# Substitutions in a nanobody directed at an EthD domain-containing protein

The target is an EthD domain-containing protein from Pseudomonadota, possibly a single domain of it: MYTVAFIMKRKPGMSLEEFLAYYKDRHGPRMVELIKDEGLISYDHFPVDVEITDGRYVAKDGPAYDAISVYTFETQEQAEKCWAFPDVITDSEAFIDFETMVTLPAARRKVFPLS

The starting binder is a 123-residue nanobody: QVQLVESGGGLVQPGGSLRLSCAASGRLSTFDVINWVRQPPGKGLEWVSGIIFKLGTTVYADSVEGRFTIIRDNDKKMVYLQMTSLKTEDTAVYYCAKDNGKSGWGSLDFDSEGQGTQVTVSS

Predicted structure:
Amino acid sequence: MYTVAFIMKRKPGMSLEEFLAYYKDRHGPRMVELIKDEGLISYDHFPVDVEITDGRYVAKDGPAYDAISVYTFETQEQAEKCWAFPDVITDSEAFIDFETMVTLPAARRKVFPLS
Amino acid sequence: QVQLVESGGGLVQPGGSLRLSCAASGRLSTFDVINWVRQPPGKGLEWVSGIIFKLGTTVYADSVEGRFTIIRDNDKKMVYLQMTSLKTEDTAVYYCAKDNGKSGWGSLDFDSEGQGTQVTVSS
Repeated sequence: MYTVAFIMKRKPGMSLEEFLAYYKDRHGPRMVELIKDEGLISYDHFPVDVEITDGRYVAKDGPAYDAISVYTFETQEQAEKCWAFPDVITDSEAFIDFETMVTLPAARRKVFPLS
Repeated sequence: QVQLVESGGGLVQPGGSLRLSCAASGRLSTFDVINWVRQPPGKGLEWVSGIIFKLGTTVYADSVEGRFTIIRDNDKKMVYLQMTSLKTEDTAVYYCAKDNGKSGWGSLDFDSEGQGTQVTVSS
């Protein structure tokens, strides 16, 4: 199994509300449509919780981020194939600042609950 | 701005192998693609291969698939083209070139390119 996280900021000039709406209503469903049959096991969104942050989310040592997307695929090769899809790139670039996006390959470990 | 410098070209016999290097300097965006393109003698540019540097995605032209492998080294910010089973029709000046991922695979619309390195396949 292959897990990758993308840590994202909204495009310059986009409001957080616009970013979160696009992420939920357009990007999520579109990505499922494009990649669900390419060995995708799970796809999770972690949008910033603005009620907790009171509209401020500046990290002590760096800029605030607006969301985390986590993908798990059967294989790394399947995930890498998906990133070549032009519609994946185009839809992502519509709302994400590619200059600041962080890509984090990760090993998933379930610590709790121990099913 | 990204700057690209190629090296590793040379003379090789048919069936031989050669590895080209492309040194990238400057900041790369998440979907920036480093491409290998080539120009055979007296002909136009032909796209060979590309890699989304930060994500590791690779794509090849049909003419080289199975014979050429594009490889990255994140620590050194290097891209390599490992060429095997070389043919005389692979003779060309090889360039590395960058685009922003929006042009589509096989596009020749680059925002940066290197000086080129000569590959000659001859018996």

None of these binders has been made or assayed, so all structures and binding effects are predictions. Residues are numbered sequentially along each chain, without an antibody numbering scheme.

The site spans helical, strand and loop residues of the target. In the binder's first complementarity-determining region (CDR1), Ser29 and Thr30 hydrogen-bond to the backbone of target Phe98, Thr30 touches target Met101, and Phe31 lies against target Ile89 and Phe98. In CDR2, Ile52 and Leu55 meet target Trp83, while Thr57 rests on target Glu80 and Ala84. In CDR3, Lys102 pairs with target Glu93, and Trp105 hydrogen-bonds to the backbone of target Ala84. Each variant is built from, and compared with, the best design so far, called the parent sequence.

1. The first variant combines p.Ser29His and p.Thr57Lys, and its predicted binding is weaker than that of the parent sequence. Binder Ser29 and Thr57 hydrogen-bond to the target backbone at Phe98 and Glu80, respectively. Larger side chains may not fit so near the main chain, but the variant cannot be placed reliably, and neither substitution can be blamed alone.

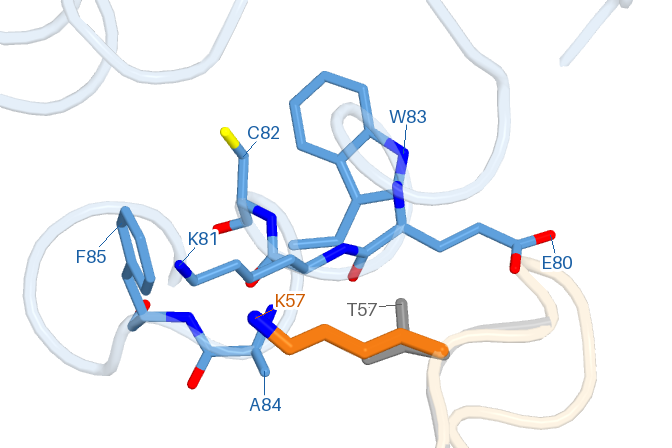
Position 57 in p.Thr57Lys, overlaid on the parent pose near target Glu80, Trp83 and Ala84, with the old side chain gray, the new one orange and target residues blue. Throughout, dashed lines are the polar contacts of just the one model drawn; some don't hold up in repeat predictions, and the text doesn't count them.

2. The binder with p.Ile52Phe is expected to bind less avidly than the parent sequence. Binder Ile52 lies against target Trp83. A phenyl ring may be too bulky beside that indole, although the variant yields no dependable structure to confirm this.

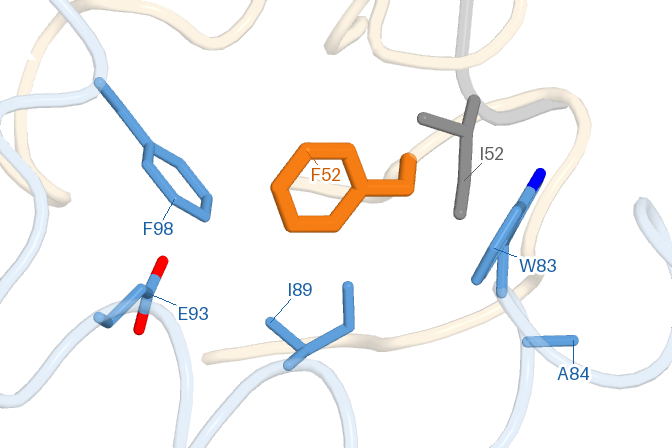
The p.Ile52Phe substitution beside target Trp83, Ala84 and Ile89.

3. With p.Phe31Tyr, computed binding comes out weaker. Binder Phe31 occupies a nonpolar patch formed by target Ile89 and Phe98, where an added hydroxyl could be costly to bury. The position of the tyrosine remains uncertain.

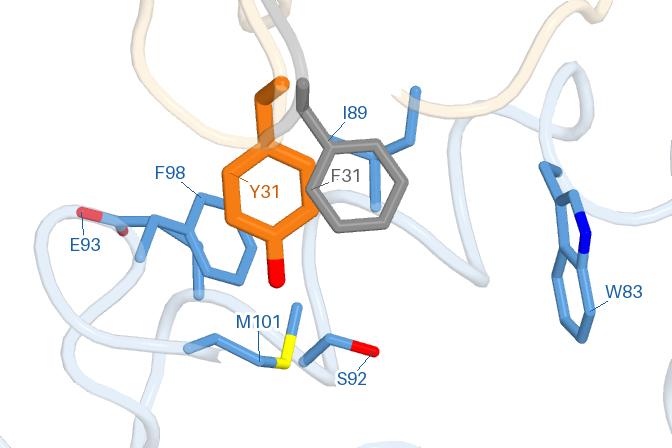
The p.Phe31Tyr variant overlaid on the parent pose, with target Ile89, Ser92 and Phe98.

4. In silico, the affinity of the p.Phe31Thr variant declines. Threonine is small and polar, and probably cannot cover target Ile89 and Phe98 as the ring does. No reliable binding geometry emerges to test that inference.

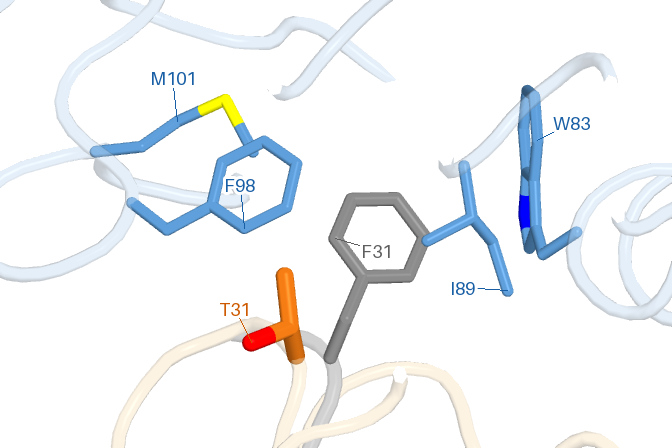
The p.Phe31Thr variant overlaid on the parent pose, with target Ile89, Phe98 and Met101.

5. Under p.Ser29Leu and p.Leu55Val together, predicted binding is worse. The first removes the hydroxyl that bonds to the backbone of target Phe98. The second shortens a side chain that reaches target Trp83 and the target's strand residues Phe6 and Thr103. Either loss could matter, and the modelled complex is too uncertain to distinguish them.

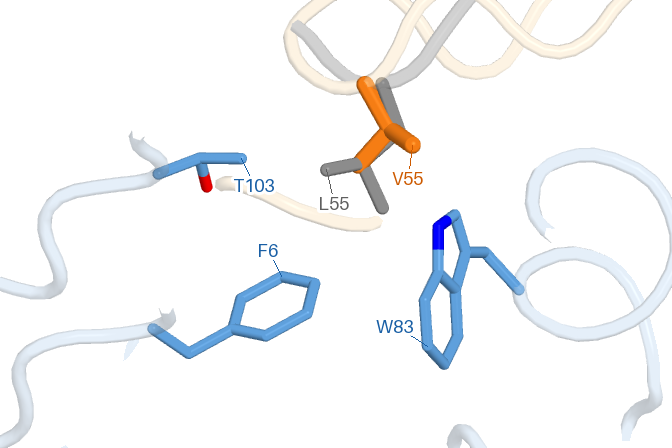
The p.Leu55Val substitution among target Phe6, Trp83 and Thr103.

6. The predicted effect of p.Thr57Ile is reduced target engagement. Isoleucine keeps threonine's branching but adds bulk and lacks the hydroxyl that bonds to the backbone of target Glu80. Without a trustworthy pose, the cause stays open. The starting design remains the parent sequence.

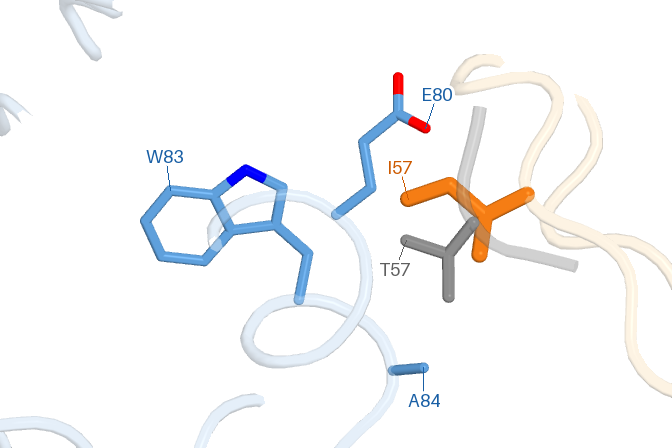
The p.Thr57Ile substitution beside target Glu80, Trp83 and Ala84.

7. The variant assessed here is p.Lys102Leu, and its predicted binding is far stronger than that of the parent sequence. The salt bridge to target Glu93 disappears, but leucine still touches that residue and also meets target Ile89 and Thr90. Elsewhere, binder Thr30 gains a hydrogen bond to the backbone of target Met101, and binder Phe31 gains contact with the same methionine. Compact nonpolar packing on the helix appears to be worth more than the ion pair. The substitution is carried forward.

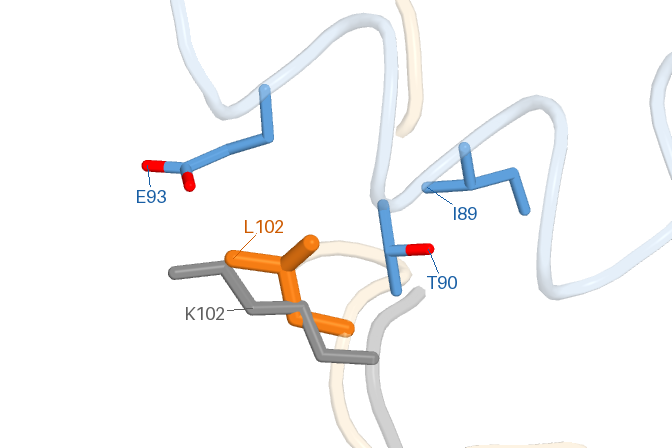
The p.Lys102Leu substitution beside target Ile89, Thr90 and Glu93.

8. The binder with p.Thr57Ala is expected to bind more avidly than its parent sequence. Alanine gives up threonine's hydrogen bond and packing at target Glu80 and sits against target Trp83 and Ala84, while binder Ile52 loses its packing against that tryptophan. Considered alongside the isoleucine variant, this suggests that small size matters more here than the hydrogen bond. Ala57 joins the parent sequence.

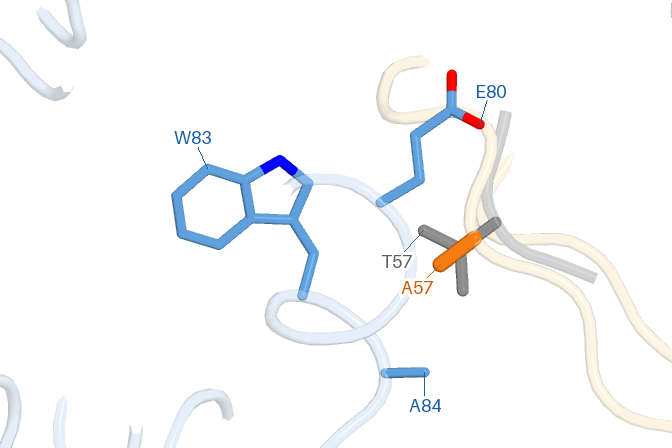
The p.Thr57Ala substitution beside target Glu80, Trp83 and Ala84.

9. With p.Phe31Met and p.Ile52Asp, computed binding comes out far weaker. In the parent sequence, Phe31 contacts target Ile89, Phe98 and Met101, whereas Ile52 only grazes target Trp83, Ala84 and Ile89. Losing the ring and putting a charge beside nonpolar residues could both be costly, but the variant has no well-defined pose and the effects cannot be separated.

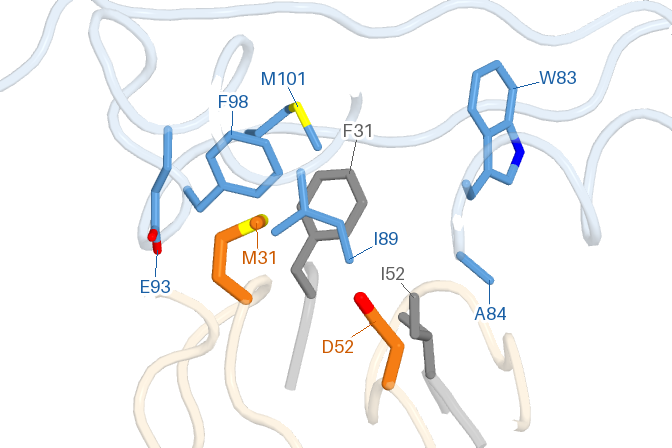
The p.Phe31Met and p.Ile52Asp substitutions near target Trp83, Ile89, Phe98 and Met101.

10. The modelled affinity of the p.Asn100Leu variant declines. Neither side chain at this CDR3 position makes lasting contact with the target. Binder Thr30 loses its hydrogen bond to the backbone of target Phe98, and binder Ser29 gains contact with target Glu99, so the effect may be indirect, perhaps through loop conformation.

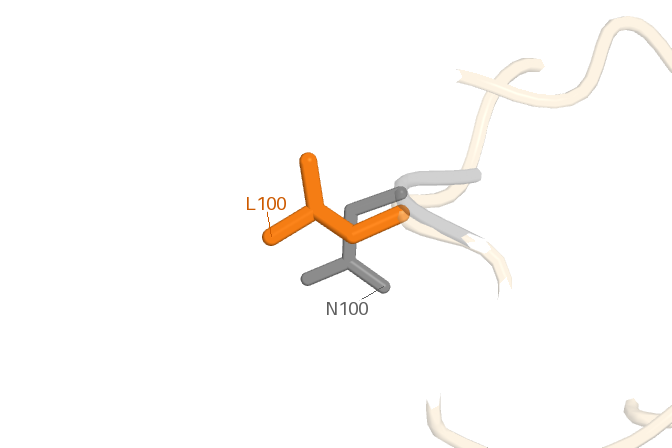
The p.Asn100Leu substitution, with no target residue near enough to draw.

11. Under p.Ser29Tyr, predicted binding is essentially unaffected. Tyrosine leans on target Glu99 in place of serine's hydrogen bond to the backbone of target Phe98. Binder Thr30 also loses its bond to that backbone, and binder Phe31 parts from target Met101. The new packing may roughly offset these losses, and the parent sequence is retained.

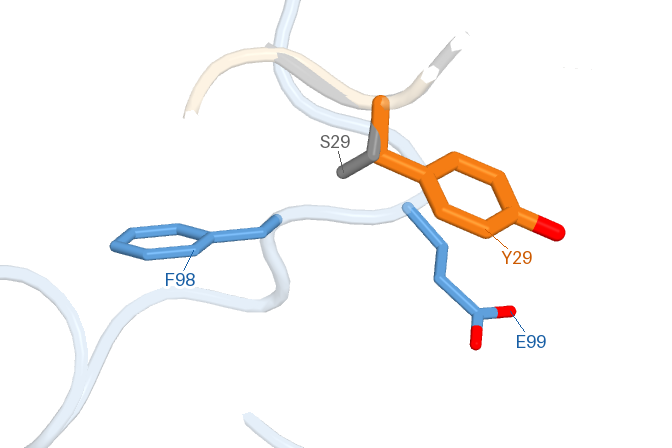
The p.Ser29Tyr substitution beside target Phe98 and Glu99.

12. The predicted effect of p.Gly56His with p.Thr58Ile is improved target engagement. Binder Gly56 scarcely reaches target Glu80, whereas histidine rests against it and forms a hydrogen bond, as suits an imidazole beside a carboxylate. Binder position 58 makes no persistent contact before or after. The contacts point toward His56, but no variant isolates it, and both CDR2 substitutions are carried forward.

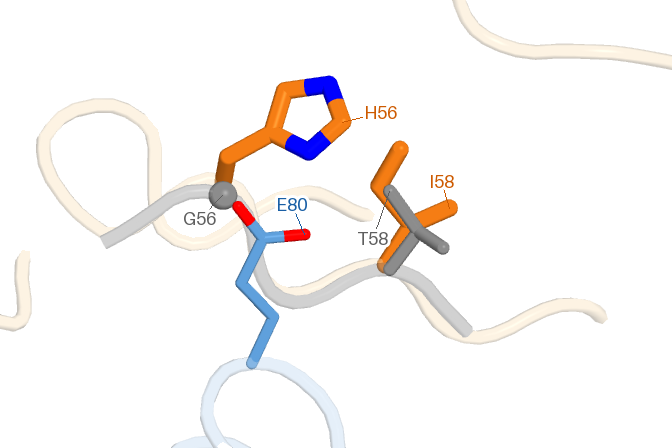
The p.Gly56His and p.Thr58Ile substitutions, with target Glu80.

13. This variant carries the reversion p.Leu102Lys, and its predicted binding is weaker. In the current parent sequence, Leu102 packs only against target Glu93. Lysine keeps that contact without recovering its earlier salt bridge, so it may pay to desolvate a charge and receive little in return.

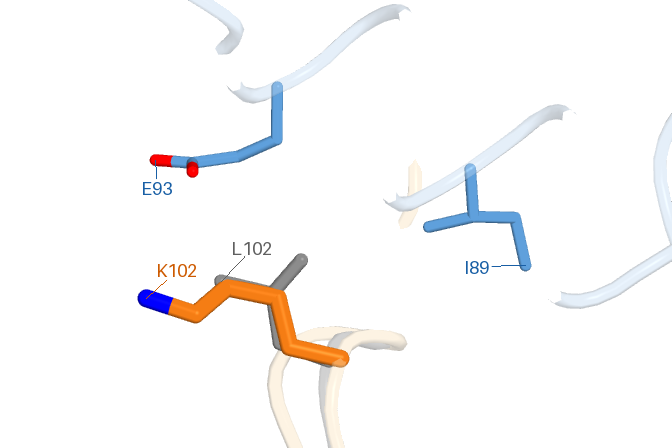
The p.Leu102Lys substitution beside target Ile89 and Glu93.

14. The binder with p.Leu102Tyr is expected to bind far less avidly than the parent sequence. Tyrosine touches target Glu93 just as leucine does. Target Phe98 even gains packing from binder Ser29 and a backbone-to-backbone hydrogen bond with binder Thr30. These contacts do not explain the loss, although a rigid ring may fit the helix poorly.

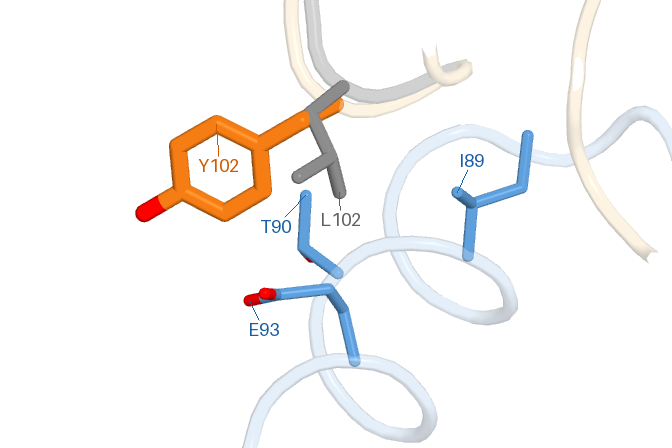
The p.Leu102Tyr substitution beside target Ile89, Thr90 and Glu93.

15. With p.Asn100Leu, now in the updated parent sequence, computed binding again comes out weaker. The position still makes no sustained target contact. Binder Ser29 trades its hydrogen bond to target Phe98 for contact with target Glu99, while binder Thr30 gains a main-chain hydrogen bond with target Phe98. The repeated result suggests that Asn100 supports the binder's own loop structure.

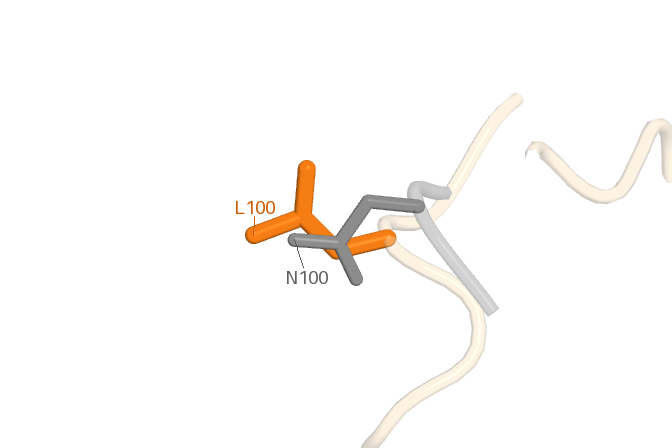
Binder position 100 in p.Asn100Leu, with no target residue close enough to show.

16. In silico, the affinity of the p.Phe31Leu variant falls. Leucine retains contact with target Ile89 and Phe98 but exchanges target Met101 for Glu93. Binder Ser29 shifts its hydrogen bond from target Phe98 to Glu99, binder Thr30 loses its bond to target Met101 while gaining packing on Phe98, and binder Leu55 leaves target Thr103. The phenyl ring seems to help hold its neighbours in register.

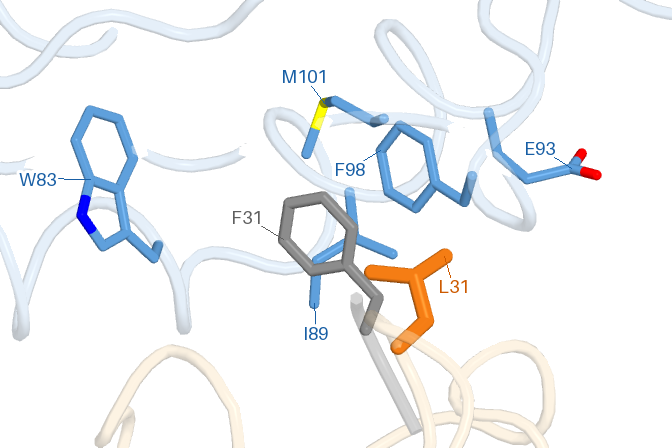
The p.Phe31Leu substitution among target Ile89, Glu93, Phe98 and Met101.

17. Under p.Ser29Arg, predicted binding is about the same. Arginine lies along target Phe98 and Glu99, forming a salt bridge with the latter, and binder Leu102 gains contact with target Thr90. However, binder positions 29 and 30 lose their hydrogen bonds to the backbone of target Phe98, and binder Phe31 loses target Met101. Gains and losses apparently cancel, and Ser29 stays.

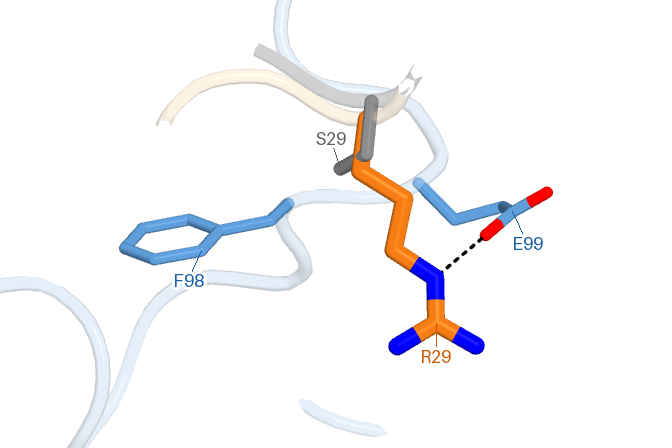
The p.Ser29Arg substitution beside target Phe98 and Glu99.

18. The predicted effect of p.Leu102His is greatly reduced target engagement. Histidine preserves leucine's contact with target Glu93, but binder Arg27 loses a hydrogen bond to the backbone of target Glu99. That change hardly accounts for so large a decline. As with tyrosine, a polar ring may be a poor replacement for an aliphatic side chain.

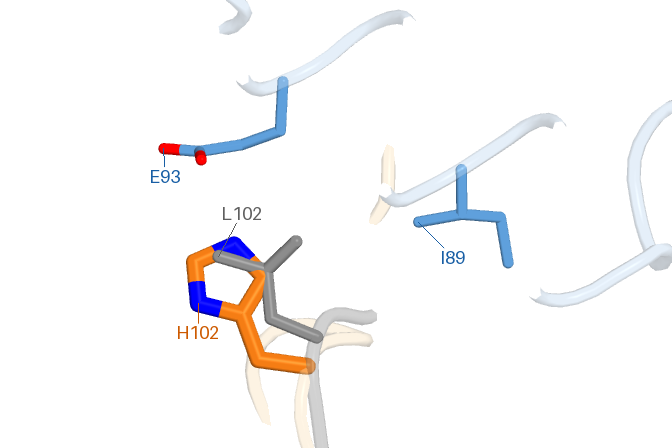
The p.Leu102His substitution beside target Ile89 and Glu93.

19. With p.Phe31Tyr in the current parent sequence, computed binding comes out weaker, as it does in the starting design. This time tyrosine has a defined position, touching target Ile89, Phe98 and Met101 just as phenylalanine does. The contacts offer no explanation, but burial of the hydroxyl remains a plausible cost.

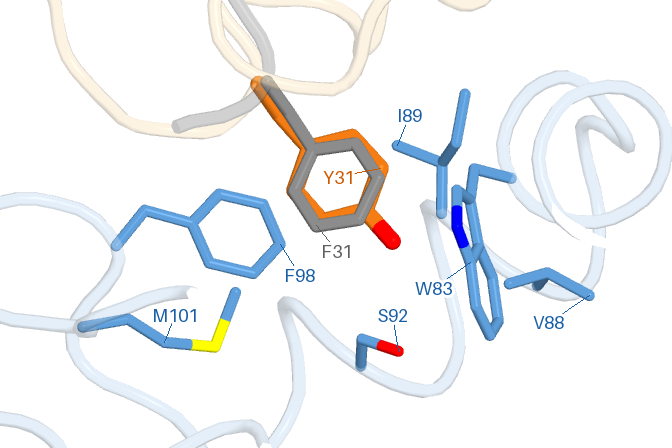
The p.Phe31Tyr substitution among target Ile89, Ser92, Phe98 and Met101.

The best design overall is variant 12, which carries p.Gly56His, p.Thr57Ala, p.Thr58Ile and p.Lys102Leu. It is predicted to bind far more strongly than the starting design, and its interface is modelled with confidence.

Its sequence is: QVQLVESGGGLVQPGGSLRLSCAASGRLSTFDVINWVRQPPGKGLEWVSGIIFKLHAIVYADSVEGRFTIIRDNDKKMVYLQMTSLKTEDTAVYYCAKDNGLSGWGSLDFDSEGQGTQVTVSS

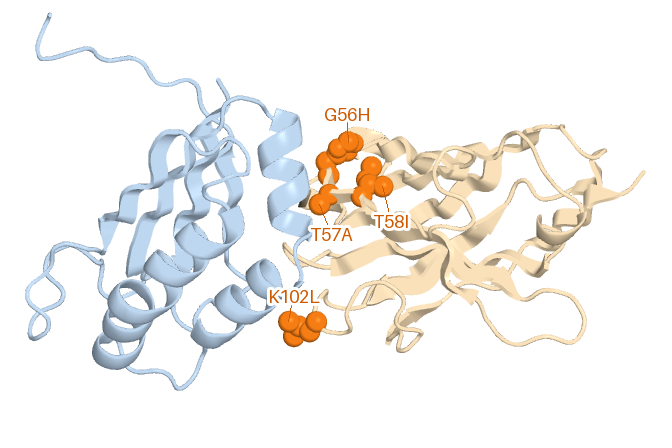
The whole final complex, with the target pale blue, the binder pale orange and side chains that differ from the start shown as orange spheres.

Against this target, the predictions favor closely fitted nonpolar side chains bordered by hydrogen bonds to the target backbone. Binder Phe31 covers target Ile89, Phe98 and Met101, and binder Leu55 spans target Phe6, Trp83 and Thr103. Alanine is preferred at binder position 57, against target Trp83 and Ala84, and leucine at position 102, even though its target neighbour Glu93 is charged. Around these, binder Arg27, Ser29 and Thr30 bond to the backbone of the target loop, while binder Trp105 bonds to the backbone of target Ala84 and touches target Pro86. Binder His56, facing target Glu80, is favored in combination with Ile58.

Binder position 29 accepts tyrosine or arginine with no clear predicted gain. The predictions disfavor lysine and especially polar rings at 102, tyrosine or smaller side chains at 31, added bulk at 52 or 57, and leucine in place of Asn100, even though that residue makes no lasting contact with the target.